Designing a minibinder against ribose 5-phosphate isomerase A

The target is ribose 5-phosphate isomerase A from Nitrososphaerota: MSENKSIDTAVADALKHVQDGMVLGLGSGRAATTLVRSIGKKISKEGLTIEGVPTSLQIRLVAEEVGIRLVEPGEVSKIDIVFDGADQIDEDNYLVKGGGGALLKENILASMAKLIIIIADETKFAKKISMPIPIEVQPAARNFVIKHIREKNGIPQVRKQERGYPIFTENGNIMLDCDFGVIQNPLDLAAGLRQVPGILEVGIFNRPHKIYKVNKN

The starting design is a helical minibinder of 93 residues: RSERDRQGYELSEDILENLVNMKNVFMANLKDGWVREALLEFADDAEEQLAKYVSAEEARRVAELIRQLHDTADLRYEREALGMLREFERRLR

The site centres on a target loop carrying R163, Y165, P166, F168 and E170. Beside it lie target P139 and R142, the strand residues V158 and I174, and a helical stretch from L57 to E65. The binder meets this surface with its first two helices.

All structures and binding effects here are computed, and none has been measured. Each mutant is built from and compared with the template, meaning the best design so far.

The first mutant is N24->Y, in helix 1, where the asparagine hydrogen-bonds to the backbone of target E170. Predicted binding is about the same, so N24 stays. The tyrosine only grazes target E170 and G172, which suggests that the hydrogen bond is dispensable.

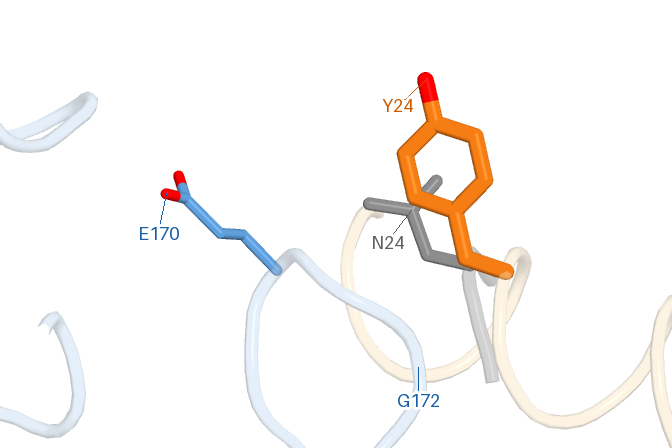
N24->Y near target E170 and G172, with the old side chain gray, the new one orange and target residues blue. Here and below, any dashes link polar atoms that lie close in one sampled model; only those that persist from model to model count as bonds in the text.

E17->V changes a helix 1 glutamate that rests against target L57. The modelled interaction gets stronger, and this mutant becomes the template. Valine keeps the contact, and binder V20 now reaches the same leucine. A small nonpolar side chain probably suits this greasy spot better than a carboxylate, which is costly to shield from water.

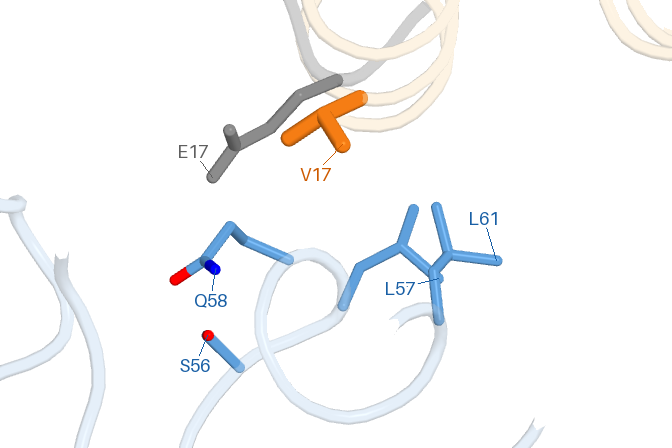
E17->V with target S56, L57, Q58 and L61.

R93->H alters the binder's C-terminal residue, which only brushes target E65. The predicted effect is neutral, and R93 is retained. Histidine is just as peripheral, and a new hydrogen bond from binder Y9 to target E65 brings no evident benefit.

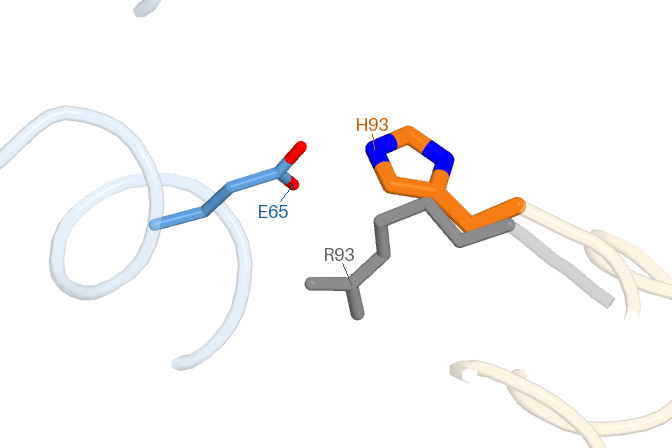
R93->H beside target E65.

Q7->E/L16->A/V17->I makes three changes in helix 1. Q7 has no stable partner on the target, L16 skims target L57 and L61, and V17 lies against L57. This mutant is predicted to bind worse and is dropped. Isoleucine still meets target L57, but binder V20 no longer does, and neither E7 nor A16 holds a contact. Looser packing along the target helix may be responsible, though no single change can be blamed.

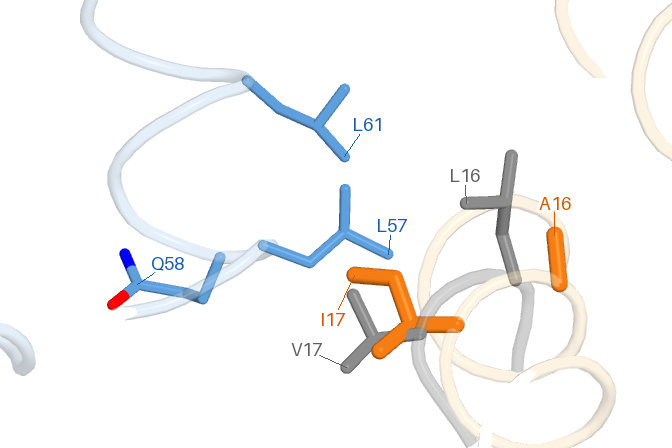
V17->I and L16->A with target L57, Q58 and L61.

D45->K reverses a charge in helix 2, where the aspartate sits against target R163 and Y165 and hydrogen-bonds to the tyrosine. The modelled interaction gets much weaker, so D45 remains. Lysine keeps only the packing with Y165, and the salt bridge from binder E48 to target R163 disappears too. The added positive charge probably repels that arginine.

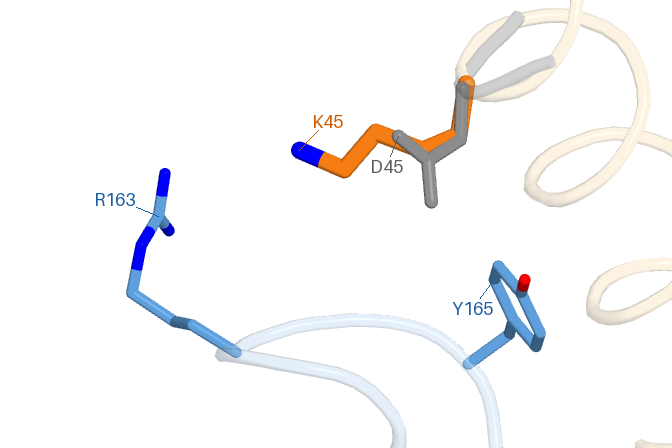
D45->K with target R163 and Y165.

F42->V shrinks a helix 2 side chain that leans on target Y165. The mutant is expected to be a weaker binder and is set aside. Valine still touches the tyrosine, and binder N18 gains a hydrogen bond to it, but these apparently cannot replace the broad surface of an aromatic ring.

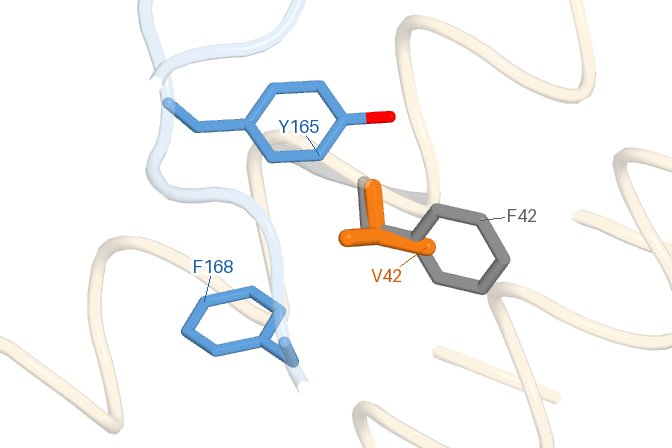
F42->V with target Y165 and F168.

In N29->L/E41->M/R93->K, the original loop residue N29 contacts target P139, E41 in helix 2 contacts target Y165, and R93 hardly reaches target E65. The predicted effect is negative, and the template stands. L29 and M41 keep their partners, M41 adds target G164, and K93 forms a salt bridge with E65. Binder N24 loses its hydrogen bond, but that loss is tolerated in N24->Y, so the contacts do not readily explain the result.

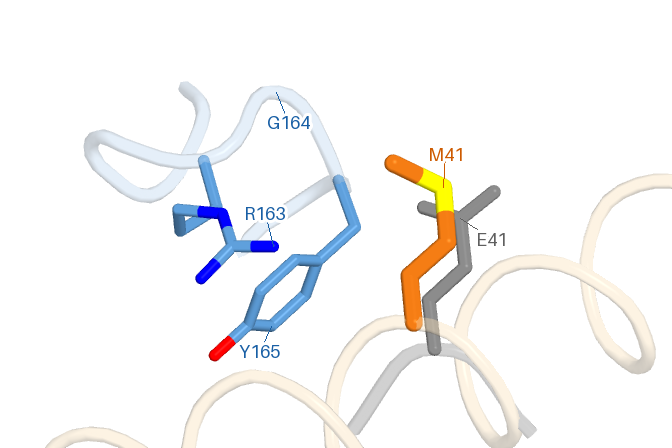
E41->M with target R163, G164 and Y165.

D32->W, in the loop between helices 1 and 2, replaces an aspartate that forms a salt bridge with target R142. The mutant is predicted to bind far worse and is discarded. It cannot be placed reliably on the target, so its contacts are unknown. Losing the charge pair and adding a bulky ring are both plausible causes.

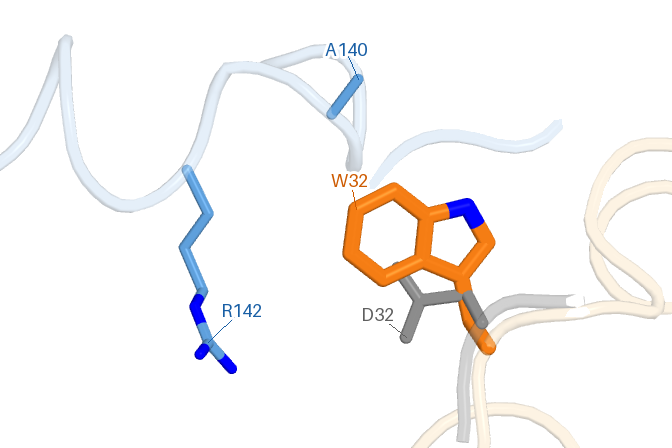
D32->W with target A140 and R142.

V25->A trims a helix 1 residue that faces target F168 and G172. The modelled interaction gets much stronger, and A25 joins V17 in the template. Alanine keeps both contacts, while binder V35 now reaches target P139 and F168. The smaller side chain probably lets the binder settle closer to the target loop.

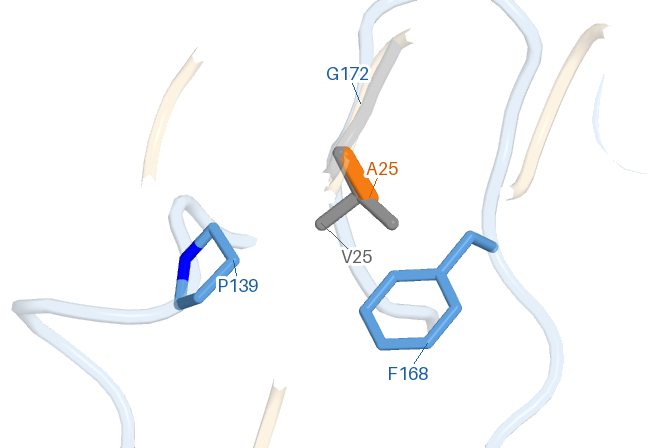
V25->A with target P139, F168 and G172.

D32->W/D45->Y/E48->Q removes three binder acids. D32 pairs with target R142, D45 contacts target R163 and hydrogen-bonds to Y165, and E48 pairs with R163. The predicted effect is strongly negative, so all three stay. In the mutant, W32 lies on target A140, Y45 keeps the packing without the hydrogen bond, and Q48 hydrogen-bonds to R163. Packing around binder W34, V35 and A38 also rearranges. Neutral residues seem poor substitutes for acids opposite the two arginines, although these changes are not separated here.

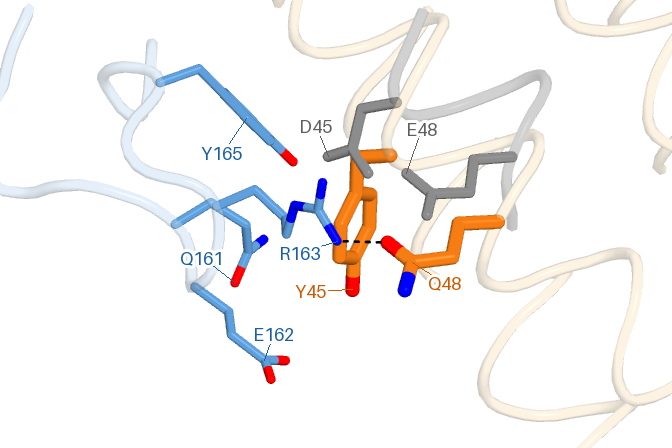
D45->Y and E48->Q with target Q161, E162, R163 and Y165.

N18->M changes a helix 1 asparagine in only marginal contact with target Q161. This mutant is expected to be a much weaker binder and is not kept. Methionine merely grazes target Y165, yet the whole binder moves. Its V17 leaves target L57, its N21 leaves target T169 and E170, and its N24 picks up target F168 and T169. The longer side chain may not fit the original arrangement, so even a residue with little contact can matter.

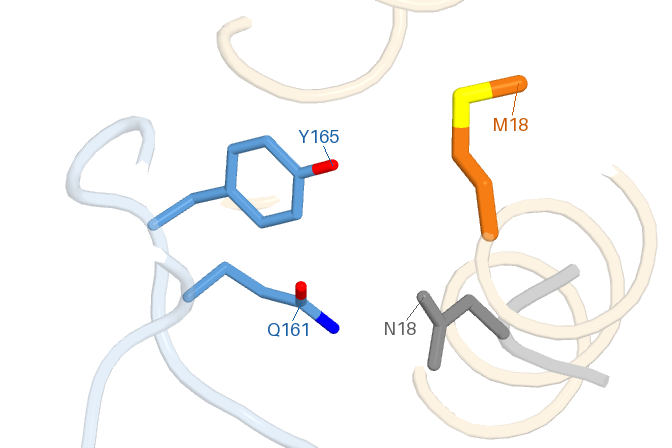
N18->M with target Q161 and Y165.

W34->F puts a smaller ring in helix 2, where tryptophan nestles among target R142, V158, P166 and I174. The modelled interaction becomes far weaker, and W34 is kept. Phenylalanine reaches only R142 and I174, and the binder shifts. The larger indole appears necessary to span this patch.

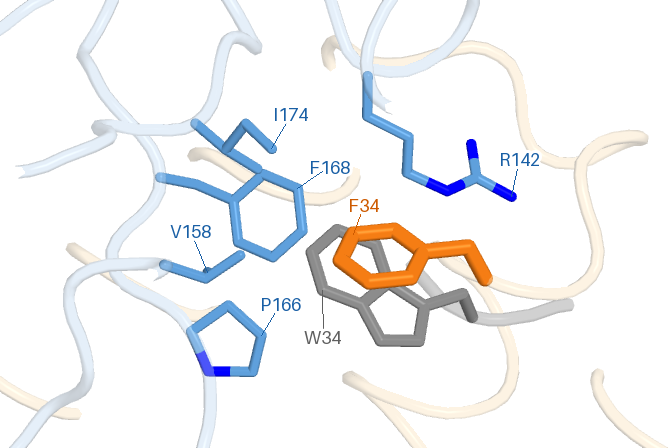
W34->F with target R142, V158, P166, F168 and I174.

M22->V/A25->W/A38->Y changes three binder residues that surround target F168, with A25 also touching target G172 and A38 target P166. It is predicted to bind much worse and is rejected. No dependable bound arrangement emerges. Crowding by two large rings is a likely cause, in keeping with V25->A, but the share of each change is unknown.

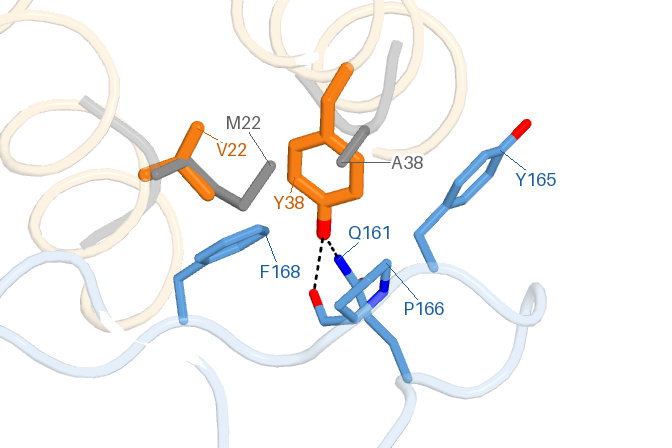
A38->Y and M22->V with target Q161, Y165, P166 and F168.

In E13->M/M22->T/E89->M, the original E13 in helix 1 just reaches target L61, M22 rests on target F168, and E89 in helix 4 has no lasting target contact. The predicted effect is positive, and all three changes enter the template. M13 lies against target L61 and V62, T22 retains F168, and M89 still has no steady partner. Binder Y9 gains a hydrogen bond to target E65, while binder V35 loses F168. The nonpolar packing of M13 is an attractive explanation, but no mutant tests it alone.

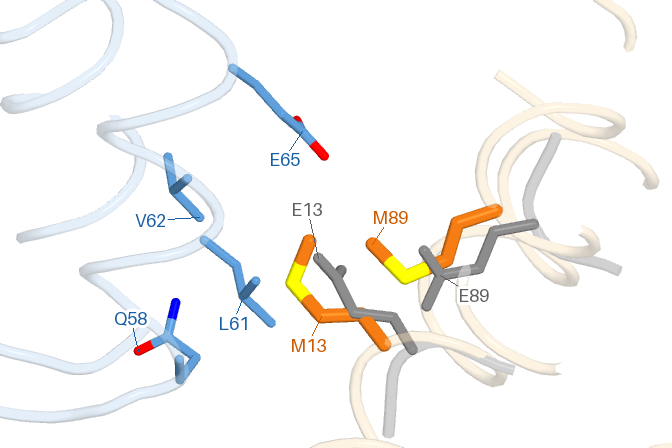
E13->M and E89->M with target Q58, L61, V62 and E65.

D44->E lengthens a helix 2 acid on the fringe of target R163. The modelled interaction is essentially unchanged, so D44 stays. Glutamate has the same charge and equally slight contact, which probably explains the tolerance.

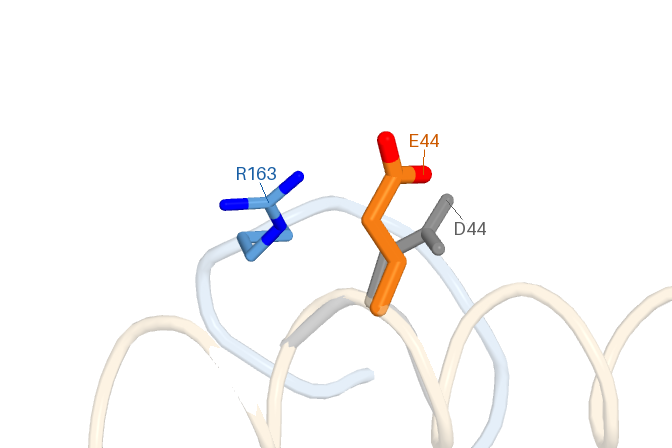
D44->E beside target R163.

N21->H replaces a helix 1 asparagine that hydrogen-bonds to the backbone of target F168 and lies along F168, T169 and E170. The mutant is predicted to bind about equally well, and N21 remains. Histidine reproduces all these contacts, so either polar side chain seems able to do the job.

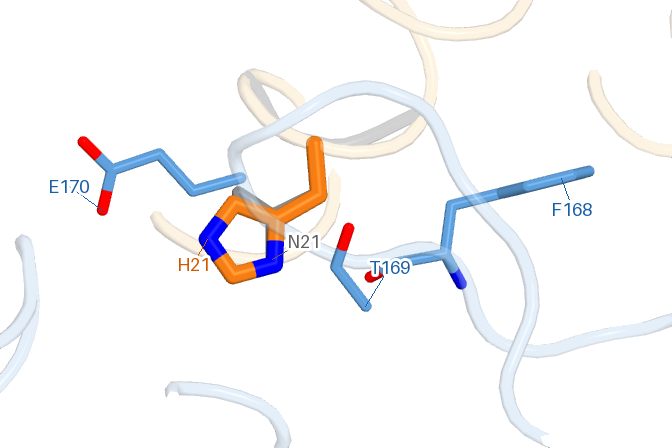
N21->H with target F168, T169 and E170.

The best design overall carries E13->M/E17->V/M22->T/V25->A/E89->M. Its interface is modelled with confidence, and it is predicted to bind far better than the start. Its sequence is: RSERDRQGYELSMDILVNLVNTKNAFMANLKDGWVREALLEFADDAEEQLAKYVSAEEARRVAELIRQLHDTADLRYEREALGMLREFMRRLR

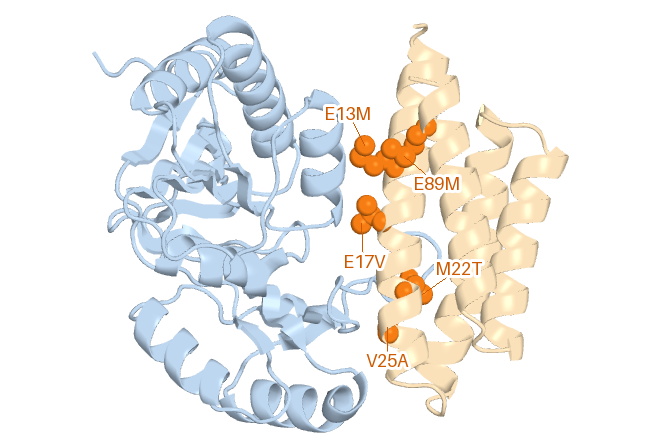
The final complex, with the target pale blue, the binder pale orange and side chains that differ from the start as orange spheres.

Against this target, the predictions favor a binder that fits closely around target F168, with alanine at binder position 25, probably a small residue at 38, and asparagine or histidine at 21 to bond with the target backbone. They favor tryptophan at 34 to span target R142, V158, P166 and I174, and phenylalanine at 42 against target Y165. Acids at 32, 45 and 48 complement target R142 and R163. The target helix bearing L57, L61 and V62 suits nonpolar partners, namely valine at 17 and possibly methionine at 13. Binder positions 24, 44 and 93 tolerate the single changes tried. The things to avoid are bulk around target F168, smaller side chains at 34 or 42, methionine in place of binder N18, and loss or reversal of the negative charges facing the target's arginines.